Nanobody mutations at a helical surface of an NADH dehydrogenase subunit

The target was the 24 kDa subunit of respiratory-chain NADH dehydrogenase from Anaerococcus, possibly a single domain of that protein.

Target sequence: MKIQVCAGARCTMLGSDIIYNRLSDFVEEFNNRIYKGDLDVQEIELEIEMVTCNDVCKKNKKNSPVVIVDGKIFTNAKTQVIMEYILDKAFEENFK

The site lay on two helical stretches of the target, Arg22 to Ile34 and Gln80 to Phe95, together with a loop carrying Leu39 and Asp40. It mixed hydrophobic residues, including Phe26, Phe30, Leu87, Phe91 and Phe95, with charged ones such as Arg33, Glu84 and Asp88. The binder was a nanobody of 112 residues.

Starting sequence: EVQLVESGGGLVQAGGSLRLSCVASGITGPLEYMAWYRQPPGNERDWVATIVRNLPFYADSVKGRFTVSRDNAKNTLYLQMNSLEPEDTATYYCWDKIRRIWGQGTLVTVSS

Here is the predicted structure of the unmutated complex.
């Protein structure tokens, strides 16, 4: 699962660097817990990176900050919303 | 019929502690994928914590202060809330992510 945080100037002014740092800590914790076998679940690894601005930021300044998770676009992104989404996607197959 | 019932809410001063309970009835098997949400007055419902079997995950705003746990023998989900702040004032809901059932909520008021 790939997490992409917009590195554009407006997104950074609106806290995308803070969002990146908090999501990076979550990604590290998540991957470590899965690696240690704390859960008997499907093997899932999270990856996080900063990316250049995309059309979403350019279309509307109110969309900032932007985060993308496996192609799903989060505008006016908040870390708690993204963390919840990641957990739902990571574990949805284990509880069908 | 499956039901979730929260309890343990109340009025507490800042710095205090509360333990919320969410009792599940009509369920067969363990509570494997559960969450706590909260709704501050006049605001949207916010994610607080998720527990997947034995693995808890927390929102940044509560990490280090709140602990989610479960007792499968009692079909009960707990939220231990320490170092409470006025910003923690909300109605707290448990959510069964598998069965997609909300509890009725329990009100927590934190005064300064």
């Amino acid at each position: 699962m790939k997490i992409q945080v917009c590195a554009g100037a407006r997104c950074t002014m609106l806290g995308s660097d803070i969002i990146y740092n908090r999501l990076s800590d979550f990604v590290e914790e998540f991957n470590n817990r899965i690696y240690k076998g704390d859960l008997d679940v499907q093997e899932i690894e999270l990856e996080i990176e900063m990316v250049t601005c995309n059309d979403v930021c350019k279309k509307n300044k109110k969309n900032s900050p932007v985060v993308i998770v496996d192609g799903k676009i989060f505008t006016n992104a908040k870390t708690q919303v993204i963390m919840e989404y990641i957990l739902d996607k990571a574990f949805e197959e284990n509880f069908k | 019929e499956v039901q979730l019932v929260e309890s343990g809410g109340g009025l507490v001063q800042a710095g205090g502690s509360l333990r919320l309970s969410c009792v599940a009835s009509g369920i067969t098997g363990p509570l494997e994928y559960m969450a706590w949400y909260r709704q501050p007055p006049g605001n949207e419902r916010d994610w607080v914590a998720t527990i997947v079997r034995n693995l808890p995950f927390y929102a940044d705003s509560v990490k280090g202060r709140f602990t989610v746990s479960r007792d499968n023998a009692k079909n009960t989900l707990y939220l231990q809330m320490n170092s409470l702040e006025p910003e923690d004032t909300a109605t707290y809901y448990c959510w069964d992510k598998i069965r997609r059932i909300w509890g009725q909520g329990t009100l927590v008021t934190v005064s300064s």

The nanobody met this site with its framework and all three variable loops, CDR1, CDR2 and CDR3. Residues are numbered sequentially along each chain, without an antibody numbering scheme. All structures and binding outcomes below came from computational prediction, and none was measured. Each candidate was made from, and compared with, the best design up to that point, called the template.

1. Histidine in place of Arg53, in CDR2, left predicted affinity about the same. Both side chains rested against the target's Leu39 and Phe95, although the binder's Val52 lost its contact with Leu39. Position 53 seemed to supply packing surface, for which a full positive charge was unnecessary. The starting design remained the template.

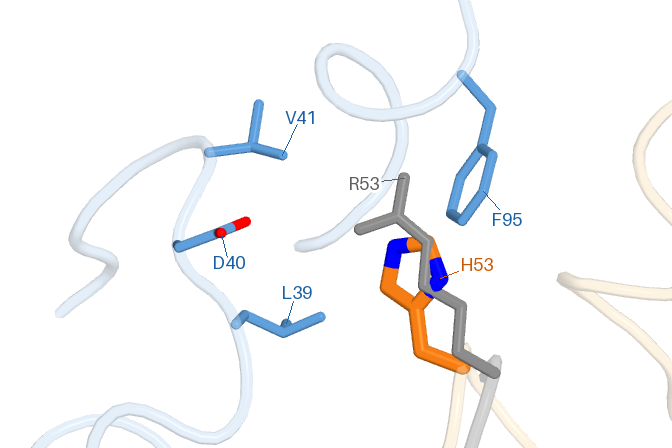
Histidine in place of Arg53 is shown near Leu39, Asp40, Val41 and Phe95, with the old side chain gray, the new one orange and the target's residues blue. Here and below, any dashes link polar atoms that lie close in one sampled model; the text goes by what most predictions agree on, which may be fewer bonds.

2. Methionine in place of Phe57, also in CDR2, was predicted to be harmful. The phenylalanine had lain against the target's Phe30, Leu87 and Phe91. Methionine kept Leu87 and reached Phe26 but lost the other two rings, and hydrogen bonds to the target's Arg33 and Gln80 disappeared elsewhere. A flexible chain probably filled this aromatic patch less well than a flat ring. The mutation was dropped.

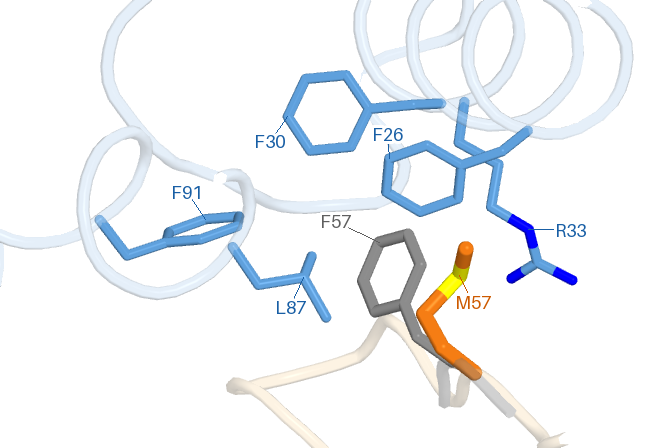
Methionine in place of Phe57 is shown with the target's Phe26, Phe30, Arg33, Leu87 and Phe91.

3. Isoleucine in place of Leu55, in CDR2, was predicted to be harmless but brought no gain. Like leucine, it touched the target's Arg33 and Leu39, and it added a contact with Asp38. The two isomers have the same size and similar hydrophobicity, so the position of the branch apparently mattered little. The template kept its leucine.

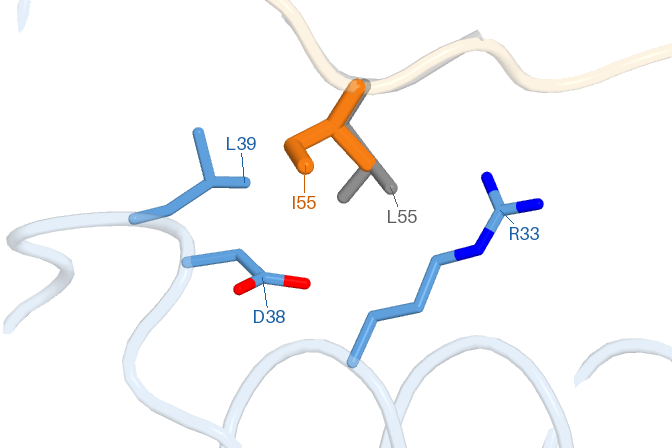
Isoleucine in place of Leu55 is shown with the target's Arg33, Asp38 and Leu39.

4. With asparagine in place of Phe57, predicted affinity was far lower. The model could no longer place the nanobody on the target with confidence, so no new contacts could be trusted. A small polar amide was presumably a poor substitute for a ring among the target's Phe30, Leu87 and Phe91, which offer no side-chain partners for hydrogen bonds. The candidate was discarded.

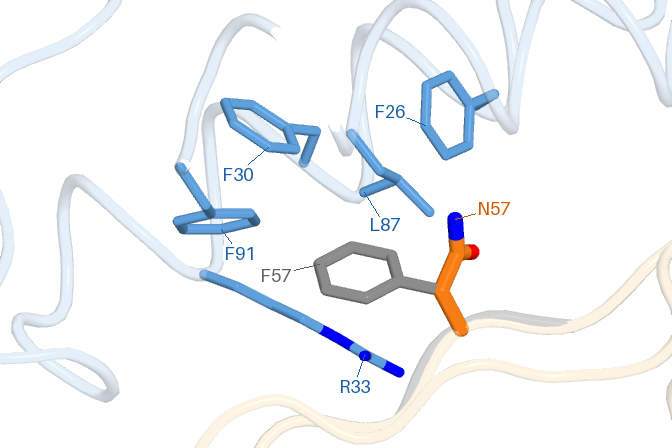
Asparagine in place of Phe57, laid onto the earlier design's pose, is shown with the target's Phe26, Phe30, Arg33, Leu87 and Phe91.

5. Glycine in place of Ala59, in CDR2, made no appreciable difference to predicted affinity. The alanine methyl group had touched the target's Gln80, whereas glycine only grazed it. That small contact appeared to be dispensable, and the template stayed as it was.

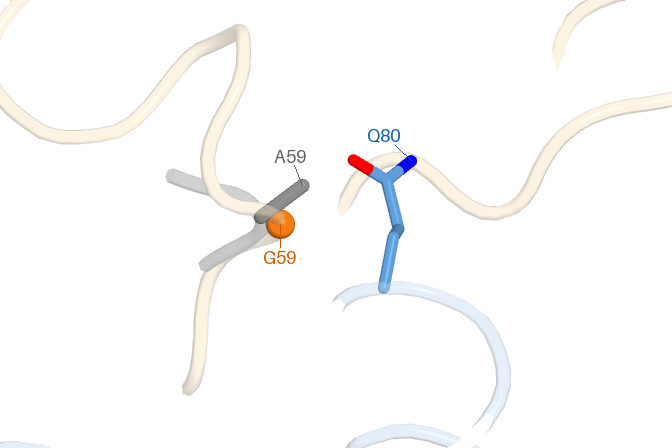
Glycine in place of Ala59 is shown with the target's Gln80.

6. Aspartate in place of Pro56 and tryptophan in place of Phe57, neighbors in CDR2, together gave higher predicted affinity. Asp56 preserved the backbone hydrogen bond that proline had made to the target's Arg33 and added a salt bridge to it. Trp57 retained Phe30, Leu87 and Phe91, and its larger ring system also reached Phe26. The binder's Ser61 lost its hydrogen bond to Gln80. Both charge pairing and fuller hydrophobic coverage were plausible benefits, but this comparison could not separate them. The double mutant became the template.

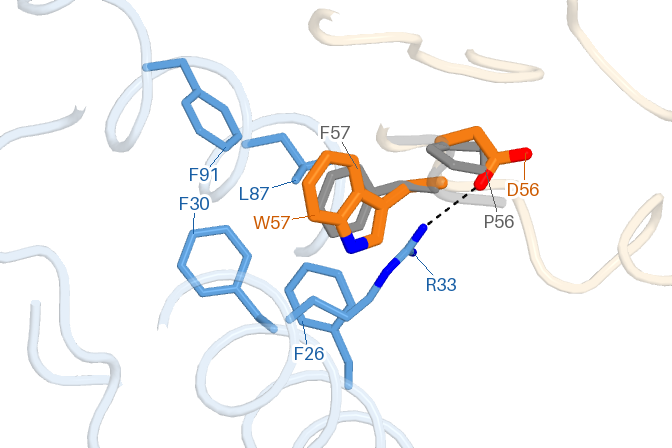
Aspartate in place of Pro56 and tryptophan in place of Phe57 are shown with the target's Phe26, Phe30, Arg33, Leu87 and Phe91.

7. Proline in place of Leu55 lowered predicted affinity. Leucine had reached both Arg33 and Leu39 of the target, and proline reached only Leu39. Since isoleucine had been tolerated here, the cost may have come from proline's shorter reach or from its restriction of the CDR2 backbone. Leu55 was retained.

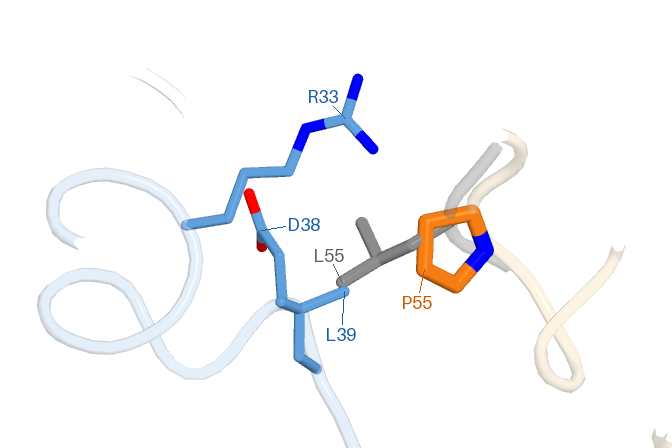
Proline in place of Leu55 is shown with the target's Arg33, Asp38 and Leu39.

8. Glutamate in place of Trp57 was predicted to be very harmful. The nanobody adopted a different pose, in which Glu57 touched the target's Phe95 and none of the four residues that tryptophan had covered. Burying a carboxylate among hydrophobic side chains strips away its water without compensation, which probably made the original arrangement unfavorable. The template was unchanged.

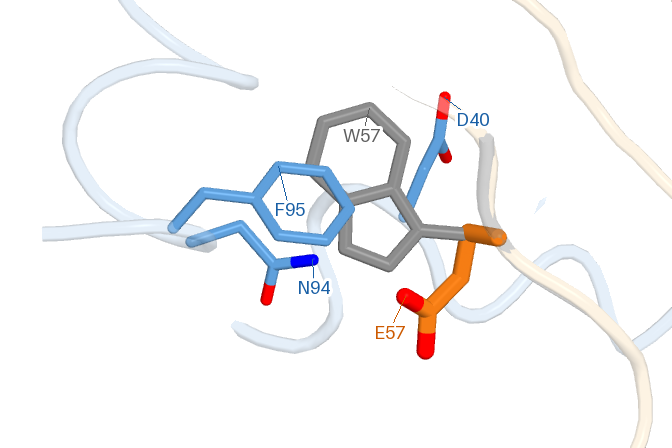
Glutamate in place of Trp57, with the old binder laid onto the new pose, is shown with the target's Asp40, Asn94 and Phe95.

9. Predicted affinity fell sharply with leucine in place of Trp57. Of the target's Phe26, Phe30, Leu87 and Phe91, leucine contacted only Phe26. The loss spread, as the binder's Tyr33 parted from Phe91 and its Trp47 from Glu84 and Leu87, although Asn54 gained a backbone hydrogen bond to Arg33. Taken with methionine, this suggested that hydrophobicity alone was insufficient and that the patch favored a broad aromatic face. Trp57 stayed.

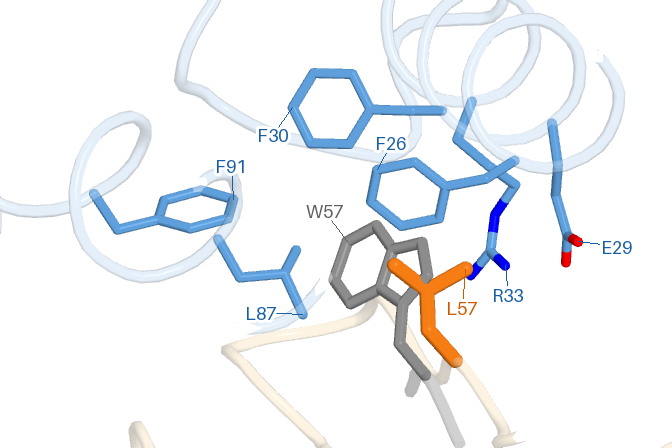
Leucine in place of Trp57 is shown with the target's Phe26, Glu29, Phe30, Arg33, Leu87 and Phe91.

10. Arginine in place of Asp56 was predicted to be harmful. The backbone hydrogen bond to the target's Arg33 survived, as it had with proline and aspartate, but the salt bridge was lost. Setting a positive side chain beside the target's arginine may also have introduced repulsion. The mutation was not carried forward.

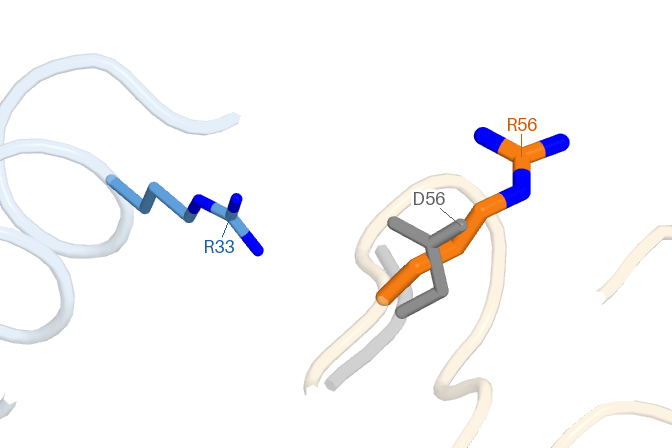
Arginine in place of Asp56 is shown with the target's Arg33.

11. Histidine in place of Lys97, in CDR3, left predicted affinity essentially level. Lysine had formed a salt bridge with the target's Asp88, which the shorter, largely uncharged histidine hardly reached. The ion pair seemed to contribute little overall, as is common when water competes for both charges. The template kept Lys97.

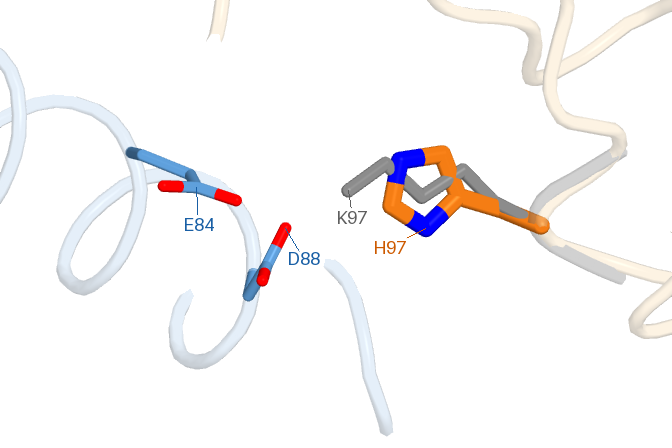
Histidine in place of Lys97 is shown with the target's Glu84 and Asp88.

12. Phenylalanine in place of Tyr33, in CDR1, raised predicted affinity. Removing the hydroxyl group cost a hydrogen bond to the backbone of the target's Leu87, while the ring stayed against Phe91 and Phe95. Contacts with the target's Gln80 were rearranged: the framework residue Asp60 gained backbone and side-chain hydrogen bonds to it, Trp47 lost its backbone bond, and Ala59 lost contact. Lys97 also came to rest against Asp88. The hydroxyl may not have repaid the cost of its burial, or its removal may have let the nanobody settle better. This candidate became the template.

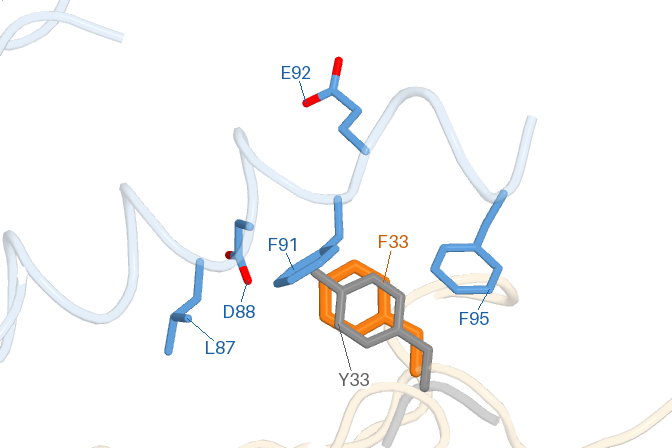
Phenylalanine in place of Tyr33 is shown with the target's Leu87, Asp88, Phe91, Glu92 and Phe95.

13. Phenylalanine in place of Tyr58, in CDR2, was predicted to be helpful. Either residue made only marginal contact with the target's Met83. Elsewhere the binder's Phe33 gained contact with Asp88, and its Asp56 lost the salt bridge to Arg33, so that bridge was apparently not essential. The contacts did not clearly explain the improvement. Phe58 was carried into the new template.

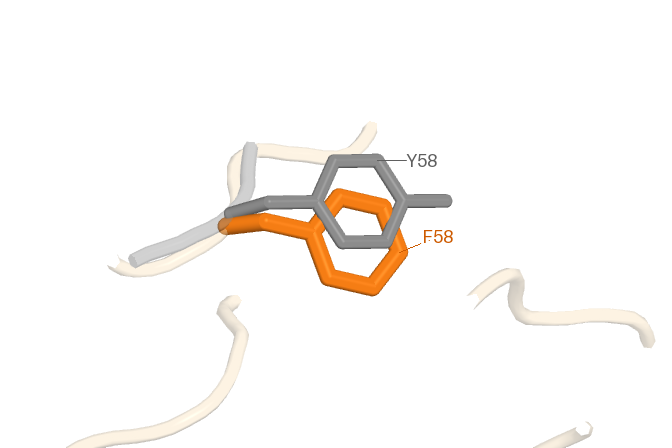
Phenylalanine in place of Tyr58 is shown, with no target residue close enough to be drawn.

14. Phenylalanine in place of Trp57, combined with glycine in place of Ile98 in CDR3, gave lower predicted affinity. Phe57 held on to the target's Phe30 and Leu87 but gave up Phe26 and Phe91. Ile98 had leaned on Phe95, whereas glycine only brushed Phe95 and Lys96. Both mutations removed hydrophobic surface, and this candidate alone could not apportion the loss between them. Neither was kept.

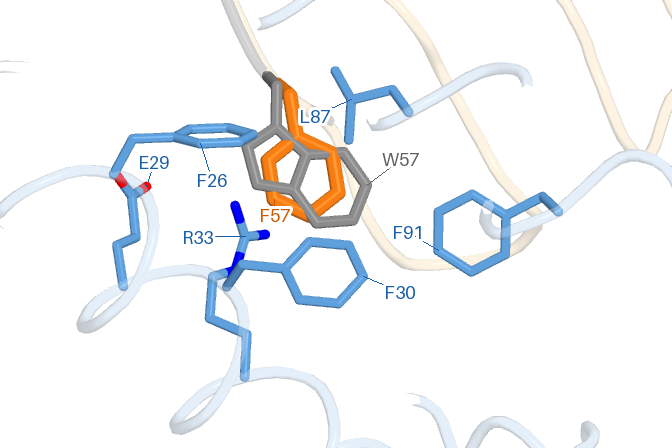
Phenylalanine in place of Trp57 is shown with the target's Phe26, Glu29, Phe30, Arg33, Leu87 and Phe91.

15. Tryptophan in place of Phe33, together with phenylalanine in place of Trp57, was predicted to be harmful. Trp33 added the target's Glu92 to its contacts with Asp88, Phe91 and Phe95, while Phe57 no longer reached Phe26. The binder's Asp56 regained its salt bridge and Leu55 touched Phe91, but Thr50 left Leu87 and Asp60 lost both hydrogen bonds to Gln80. The two ring sizes did not appear interchangeable, though either mutation could have been responsible. The template stood.

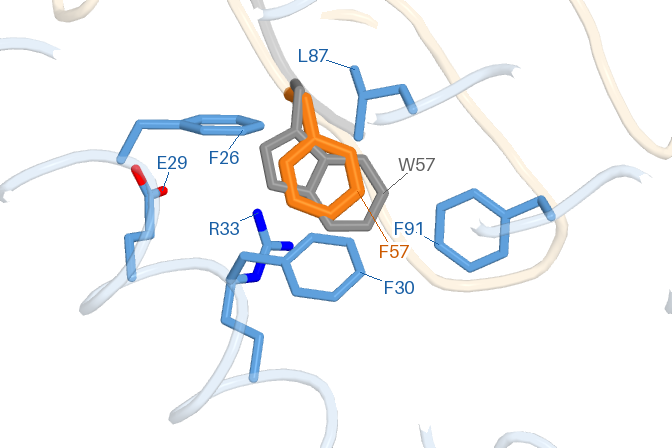
Phenylalanine in place of Trp57 is shown beside the target's Phe26, Glu29, Phe30, Arg33, Leu87 and Phe91.

16. With phenylalanine in place of Trp57 as the only mutation, predicted affinity was lower. The smaller ring kept the target's Phe30, Leu87 and Phe91 but missed Phe26, and the binder's Val52 gained a contact with Leu39. This isolated a benefit of tryptophan in the current template. Methionine and leucine had touched Phe26 and still fared poorly, so the advantage probably lay in spanning all four residues at once. Trp57 was retained.

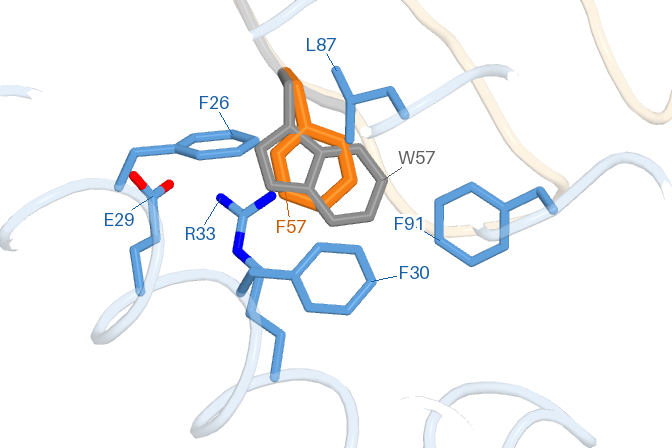
The target's Phe26, Glu29, Phe30, Arg33, Leu87 and Phe91 are shown with phenylalanine in place of Trp57.

17. Tryptophan in place of Phe33, on its own, reduced predicted affinity. It again reached the target's Glu92 in addition to Asp88, Phe91 and Phe95. However, the binder's Asp60 lost all contact with Gln80, while Trp47 and Ala59 recovered their earlier contacts with it and Leu55 touched Arg33. The arrangement around Gln80 resembled that seen with Tyr33, suggesting that a side chain larger than phenylalanine altered how the nanobody sat. The mutation was not adopted.

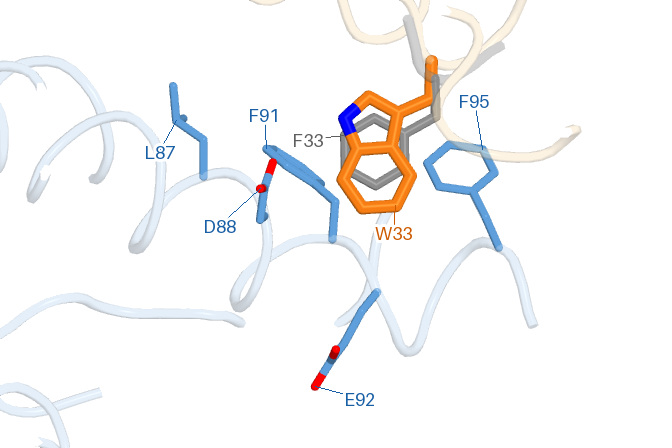
Tryptophan in place of Phe33 is shown with the target's Leu87, Asp88, Phe91, Glu92 and Phe95.

The best design overall was candidate 13, which differed from the start by carrying Phe33, Asp56, Trp57 and Phe58. Its predicted affinity was far higher than that of the starting design, and its interface was modelled with confidence.

Final sequence: EVQLVESGGGLVQAGGSLRLSCVASGITGPLEFMAWYRQPPGNERDWVATIVRNLDWFADSVKGRFTVSRDNAKNTLYLQMNSLEPEDTATYYCWDKIRRIWGQGTLVTVSS

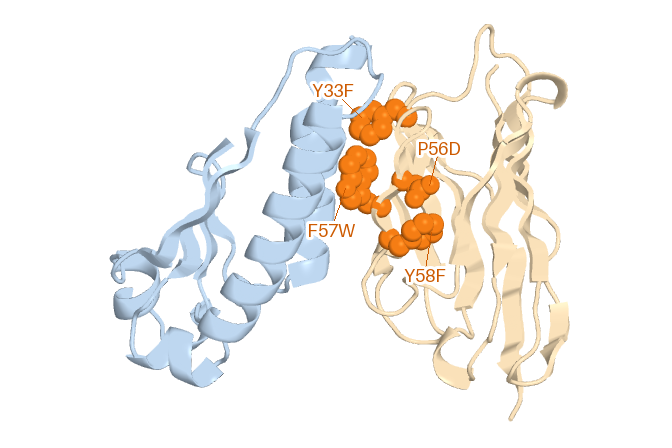
The whole final complex is shown with the target pale blue, the binder pale orange and the side chains that differ from the start as orange spheres.

The predictions favored a binder built around two aromatic positions. Position 57 did best with tryptophan, spanning the target's Phe26, Phe30, Leu87 and Phe91. Position 33 did best with phenylalanine, lying against Phe91 and Phe95, ahead of both tyrosine and tryptophan. Phenylalanine was also preferred to tyrosine at 58, for unclear reasons. Aspartate suited position 56, beside the target's Arg33, although its advantage over proline was never isolated, and leucine or isoleucine suited position 55.

The framework supplied the other end of the modelled interface. The binder's Trp47 lay along the target's Gln80, Met83, Glu84 and Leu87, Tyr37 hydrogen-bonded to Glu84, and Asp60 and Lys63 paired with Arg22 and Glu29, respectively. None of these binder residues was mutated, so their importance remained untested. Positions 53, 59 and 97 each tolerated the one substitution tried. The predictions argued against proline at 55, arginine at 56 and, most strongly, a polar, charged or aliphatic side chain at 57.